# Reshaping a minibinder against a DUF3848 protein

The starting design is an 88-residue minibinder that lays its first and fourth helices against a largely helical face of its target, a DUF3848 domain-containing protein from Eubacteriales.

Target: MDKLTQRLNEEMNSWIGDLVTNSDLSSEKLLKQYSYEYCIKEEIINYFSENIISDNFEEFLLDKEDTLSYLYVEYMKDDTANIHNEIEGFVSNLYYRLKAISKMP

Starting design: SKKKTFRIFQRILRIVAKLEKVFWNDDDEEEFEEIIDEVIDLFREVADESEDDEDAEFFRELLKDAIKNGKSPEDLFDAVVALFDYFT

Computed backbone of the complex, before any changes:
Amino acid sequence: MDKLTQRLNEEMNSWIGDLVTNSDLSSEKLLKQYSYEYCIKEEIINYFSENIISDNFEEFLLDKEDTLSYLYVEYMKDDTANIHNEIEGFVSNLYYRLKAISKMP
Amino acid sequence: SKKKTFRIFQRILRIVAKLEKVFWNDDDEEEFEEIIDEVIDLFREVADESEDDEDAEFFRELLKDAIKNGKSPEDLFDAVVALFDYFT
């Protein structure tokens, strides 16, 4: 089992648990507000479960406090991937952006 | 079990996301029929896995009401919200 994939799944379960127990929203509003985010996070997890990334990129991601949330927030910033819901393009764009600004070896 | 409950929550969130797309897209009859099938499958699974006969009948009655009256995404959404409330 890949450490990153396991981390992302654990973070998904924790996030869903927090939504259910800690939200002030009615069930109707909670489901409507977070259903899209769930689908994007699921697609992110599926990508990393099916694809190998460089060791440096994996180490960078594993160093985050909440890797799944970090990836989701960065996905929402990526206008091209966000519009077309293309996770592979998003991950590629993120990797090369991080490399270009020297945040990742 | 807690693992089954999280899987049910995940399926609910996925169904709601699809319903939201139907709310925004006016002519999506084929996708709506697929959502109906997913709701039917979800409620049948929950009813079949229920150890309490009263709970199983409750879920079957919710499903019947949603299908009998539910020619709209709103009716299916209300049924899914009721299922979500049962597990929370």

Helix 1 supplies most of the contacts, covering target I16, V20, L31 and Y38, while helix 4 reaches target V20 and the stretch from S27 to K32. All structures and changes in binding here come from computation, not experiment. Each variant is compared with its parent, the best design so far.

## 1. L13F

Binder L13, on helix 1, touches target L31 and Y38. What does a phenylalanine do here?

The mutation is predicted to be neutral, and the parent stays. The ring also reaches target I16, L30 and Y34, but binder Q10 loses target I16, which may offset the extra packing.

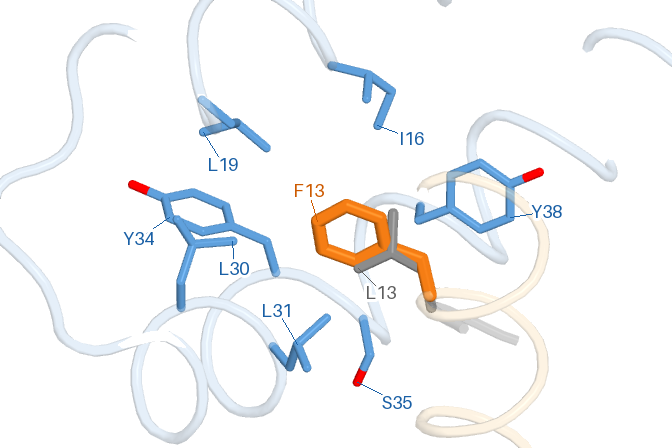
L13F near target L31, Y34 and Y38, with the old side chain gray, the new one orange and target residues blue. Throughout, dashed lines are the polar contacts of just the one model drawn; the text goes by what most predictions agree on, which may be fewer bonds.

## 2. A17Y

A turn along, binder A17 touches only target S35. How does tyrosine fare in its place?

It ranks higher, and A17Y is carried forward. The ring spans target S35, Y36 and C39, probably covering surface that a methyl group cannot reach.

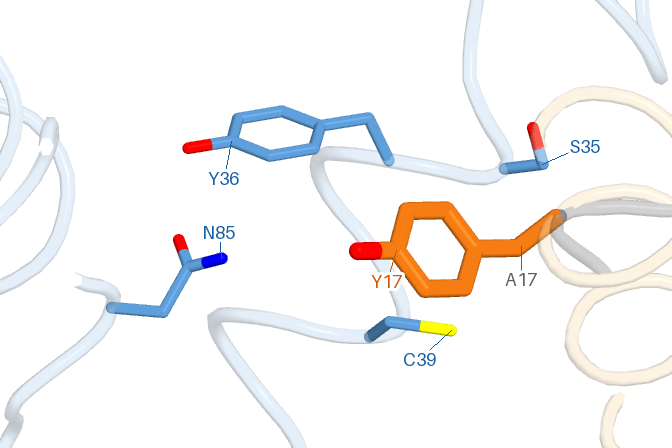
A17Y beside target S35, Y36 and C39.

## 3. F77A+D78M

On helix 4, binder F77 rests against target E28 and K32, while D78 has no steady partner. What follows from alanine and methionine here?

A predicted loss. A77 makes no lasting contact and M78 only grazes target E28, suggesting that the ring's packing along those long charged side chains goes unreplaced.

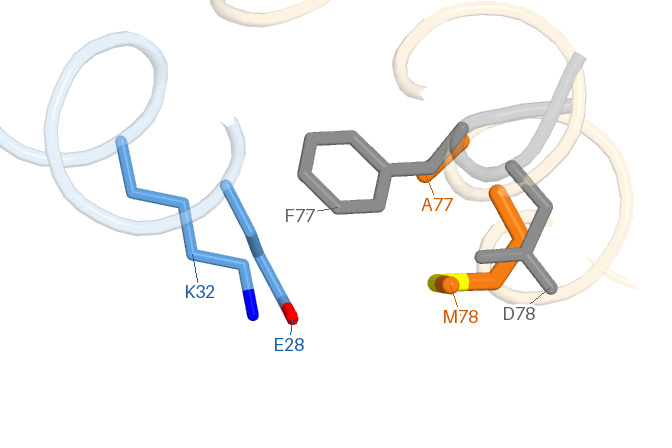
F77A+D78M beside target E28 and K32.

## 4. Q10K+L13F

Binder Q10 hydrogen-bonds to target N13 and touches I16 and Y38; binder L13 meets target L31, S35 and Y38. What if lysine and phenylalanine come in together?

The pair is predicted to stabilize the complex and joins the parent. K10 keeps glutamine's contacts, and F13 adds target L30 and Y34. Since L13F alone is neutral in the starting design, the lysine or the combination may be responsible.

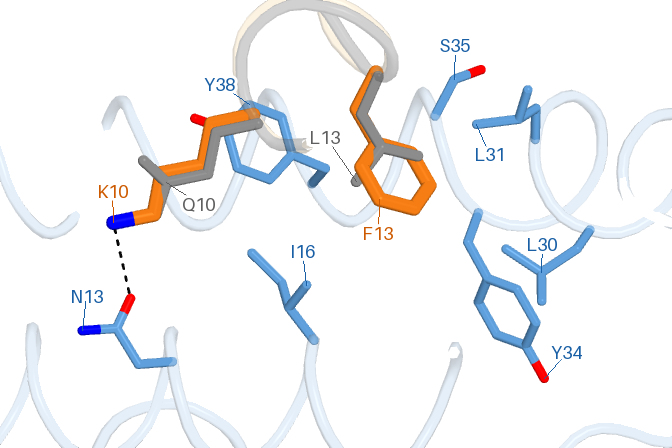
Q10K+L13F with target N13, I16, L30, Y34 and Y38.

## 5. F84L

Binder F84, on helix 4, lies against target V20, S27 and L31. How does leucine compare?

It ranks far lower. L84 keeps target S27 and L31 but loses V20, so this site seems to need the ring's reach as well as its hydrophobicity.

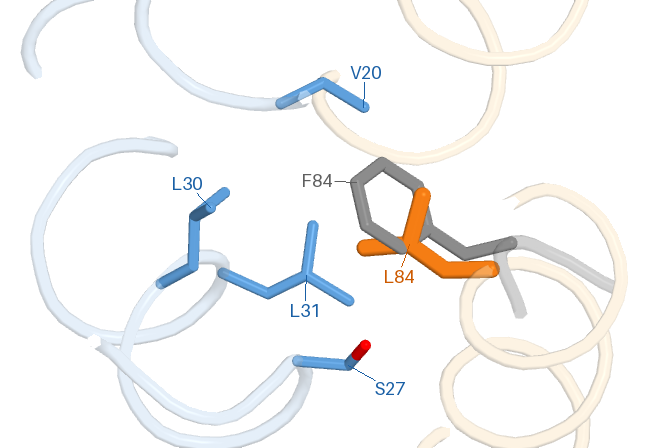
F84L among target V20, S27, L30 and L31.

## 6. R14L+V16L

On helix 1, R14 forms a salt bridge with target E42, and V16 touches target L31 and S35. What happens when both become leucine?

The predicted loss is large, and no reliable binding arrangement emerges. Leucine cannot pair with glutamate, which makes the salt bridge a suspect, though neither mutation is tested alone.

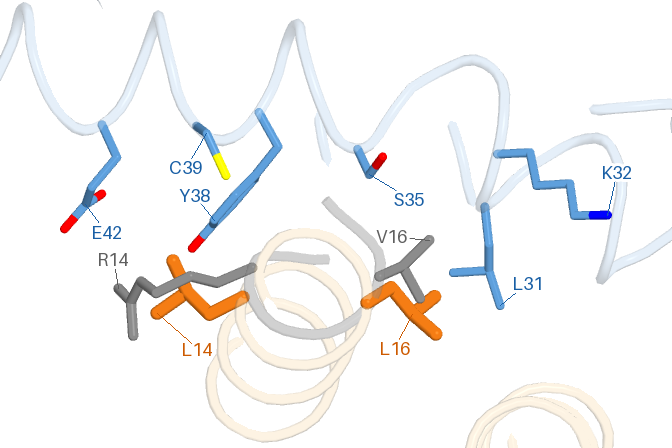
R14L+V16L near target L31, S35 and E42.

## 7. K10M+V16T+F77E+F84V

Binder K10 meets target N13, I16 and Y38; V16 meets target L31 and S35; F77 and F84 cover target residues including V20, E28 and K32. What comes of changing all four?

The set is predicted to be strongly deleterious, and the binder cannot be placed with confidence. Plausibly, removing both rings costs packing while E77 repels target E28.

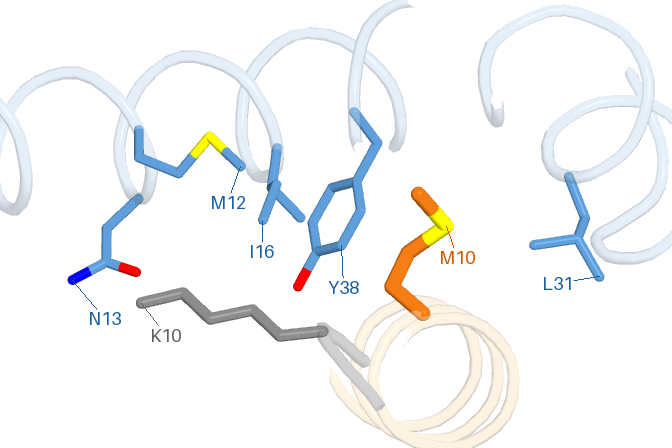
K10M near target N13, I16 and Y38.

## 8. F6I+V16I+E20L+T88R

Along helix 1, F6 touches target N13 and G17, V16 target L31 and S35, and E20 target K32. At the binder's tail, T88 touches target V20. Where do these four mutations lead?

To a predicted gain, and all are kept. R88 hydrogen-bonds to target S27 and the backbone of V20, S23 and L25. Binder I6 trades target G17 for I16, while binder I16 and L20 retain their predecessors' partners. Arginine suits the exposed carbonyls where a helix ends, a likely contribution, although no variant isolates it.

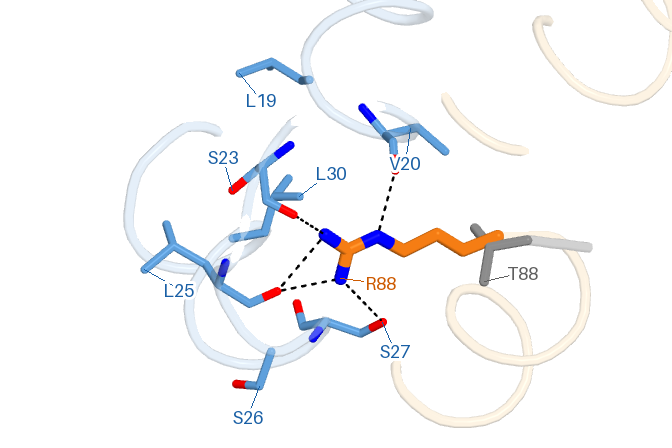
T88R beside target V20, S23, L25 and S27.

## 9. R14Q+F84H

Binder R14 pairs with target E42, and F84 now contacts target V20, S27, L30 and L31. How do glutamine and histidine serve?

They underperform in silico. Q14 touches target Y38 and replaces the salt bridge with a hydrogen bond; H84 hydrogen-bonds to target S27 but loses V20 and L30. Lost charge pairing and thinner hydrophobic packing could both matter.

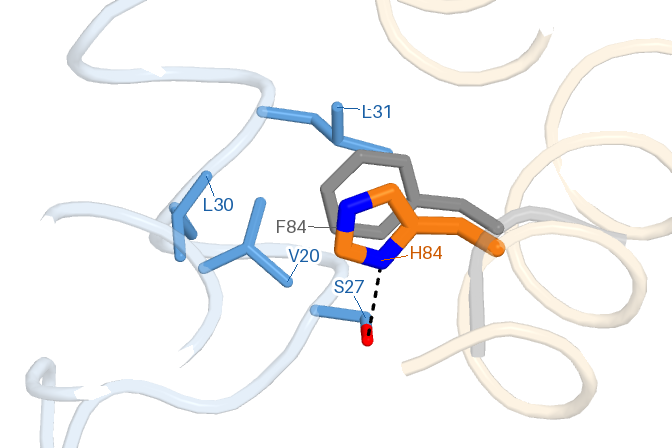
F84H among target V20, S27, L30 and L31.

## 10. F13Y+Y17F

Binder F13 sits among target L30, L31, Y34, S35 and Y38, and Y17 covers target S35, Y36 and C39. What if the hydroxyl switches rings?

The swap is predicted to destabilize the complex. Both rings keep their partners, so the contacts do not explain it; burying a hydroxyl at position 13 is one possible cost.

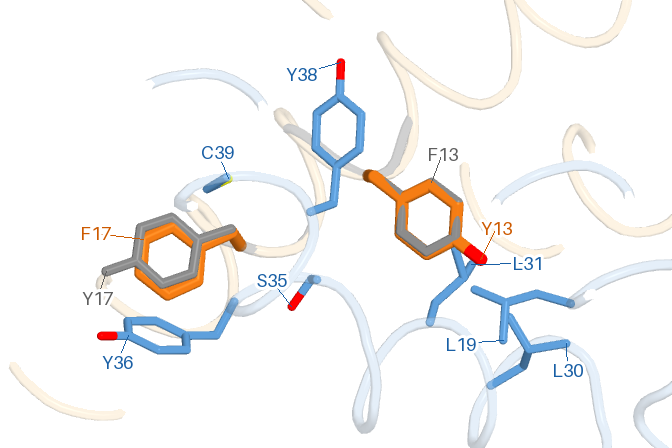
F13Y+Y17F with target L30, L31, Y36, Y38 and C39.

## 11. F9Y+K10R+F13N+R88Q

Binder F9 touches target I16 and V20, K10 bonds to target N13, F13 lies by target L31 and Y38, and R88 holds the target loop. How does this combination rank?

Far lower, with no dependable model of the complex. A small polar N13 in the binder probably forfeits hydrophobic packing, but the other mutations may share the cost.

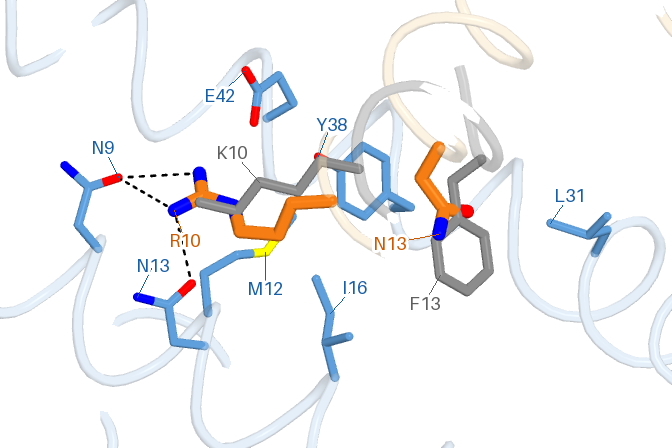
K10R+F13N near target N13, I16, L31 and Y38.

## 12. T5L+I16S+E31F+D85E

Binder I16 touches target L31 and S35, and D85 hydrogen-bonds to target S27. T5 on helix 1 and E31 on helix 2 lack steady partners. What do these replacements bring?

No appreciable predicted change, so the parent stands. S16 still touches target L31, E85 still bonds to target S27, and binder L5 and F31 remain unengaged, apparently leaving the essential interface intact.

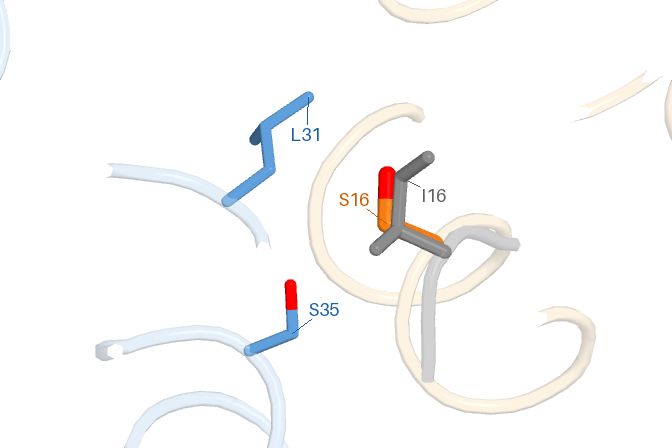
I16S beside target L31 and S35.

## 13. I6L+F9I+K10R+L20F

Binder I6, F9 and K10 all contact target I16, while L20 leans on target K32. What is the effect of reworking this side of helix 1?

The variant ranks lower. L6 and F20 keep the old partners, but I9 and R10 both lose target I16, which may outweigh R10's new hydrogen bond to target Y38.

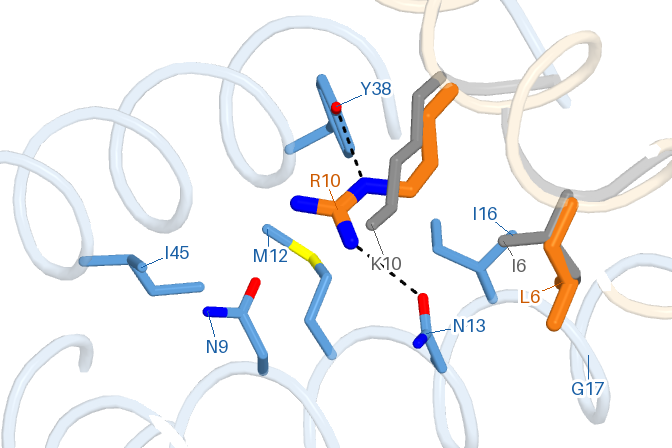
I6L+K10R near target N13, I16 and Y38.

## 14. I16S

Binder I16 lies against target L31 and S35. What does serine do on its own?

It is predicted to be neutral and is not kept. S16 only brushes those residues, but F13's backbone gains a hydrogen bond to target S35, and F77 shifts from target E28 to L31, perhaps compensating.

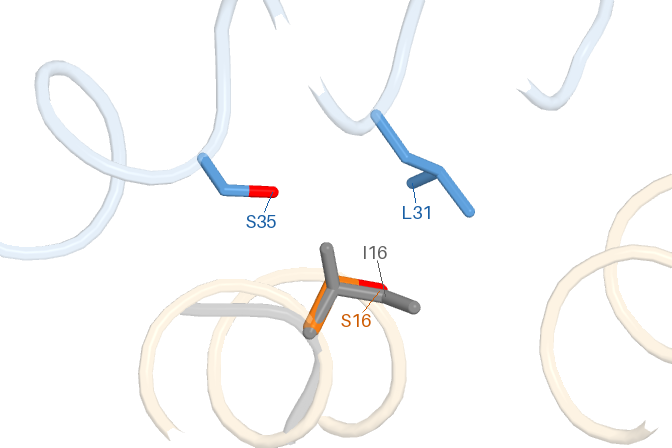
I16S with target L31 and S35.

## 15. I16S+E54K

Binder E54, on helix 3, has no steady target contact. What if its charge is reversed while binder I16, beside target L31 and S35, becomes serine?

The variant ranks about level with the parent, which stays. The contacts shift as with serine alone, and K54 finds no partner, so its charge seems to matter little.

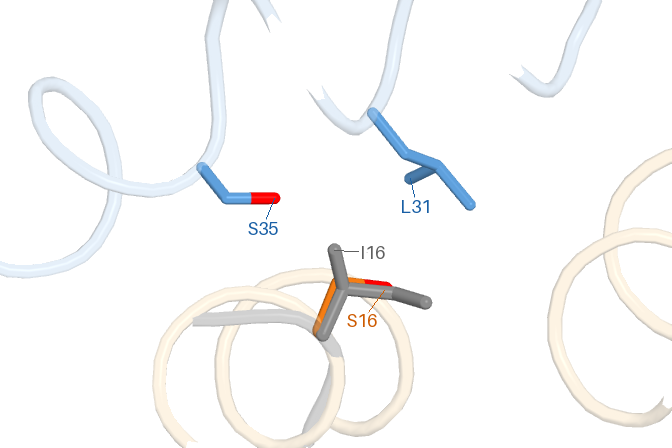
I16S next to target L31 and S35.

## 16. F13T+L20M+F77I+F84V

Binder F13 and F84 share target L30 and L31, while L20 and F77 share target K32. How do three branched side chains and a methionine perform?

They are predicted to destabilize the complex greatly. T13 loses target L30, L31 and Y34, V84 loses target V20 and L30, and I77 loses target E28; M20 keeps target K32. The smaller side chains probably leave the hydrophobic patch underfilled.

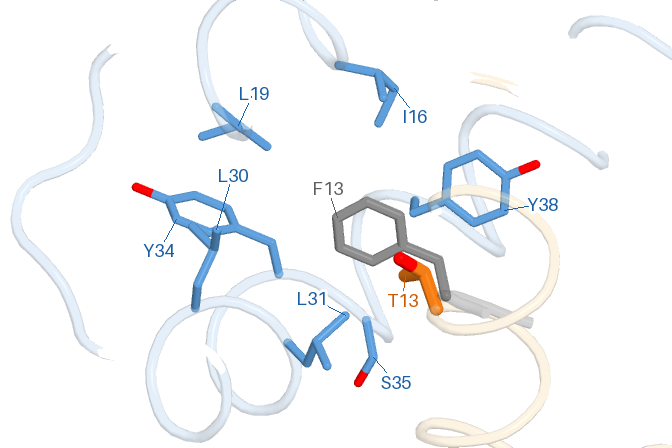
F13T among target L30, L31, Y34, S35 and Y38.

## What does this target want?

The best design is variant 8, carrying F6I+Q10K+L13F+V16I+A17Y+E20L+T88R. It ranks far higher than the start, with a confidently predicted interface.

Final design: SKKKTIRIFKRIFRIIYKLLKVFWNDDDEEEFEEIIDEVIDLFREVADESEDDEDAEFFRELLKDAIKNGKSPEDLFDAVVALFDYFR

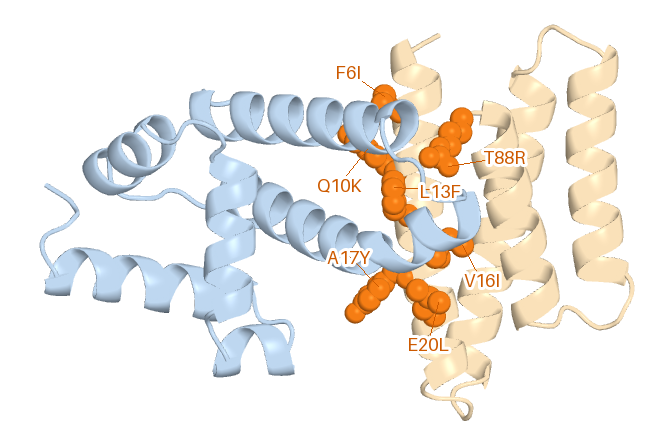
The final complex, with the target pale blue, the binder pale orange and side chains that differ from the start as orange spheres.

The predictions favor phenylalanines at binder positions 13 and 84 over target L30 and L31, and tyrosine at 17 against target Y36 and C39. Around these, they favor keeping F9 and K10 on target I16, F77 on target K32, R14 paired with target E42, and R88 bonded to the target loop. Single mutations support Y17 and F84; the rest is inferred from combinations.

Binder position 16 tolerates serine, and the tested changes at 5, 31 and 54 appear to matter little. The predictions argue against shrinking the interface rings, making positions 13 or 84 more polar, and removing the positive charge opposite target E42.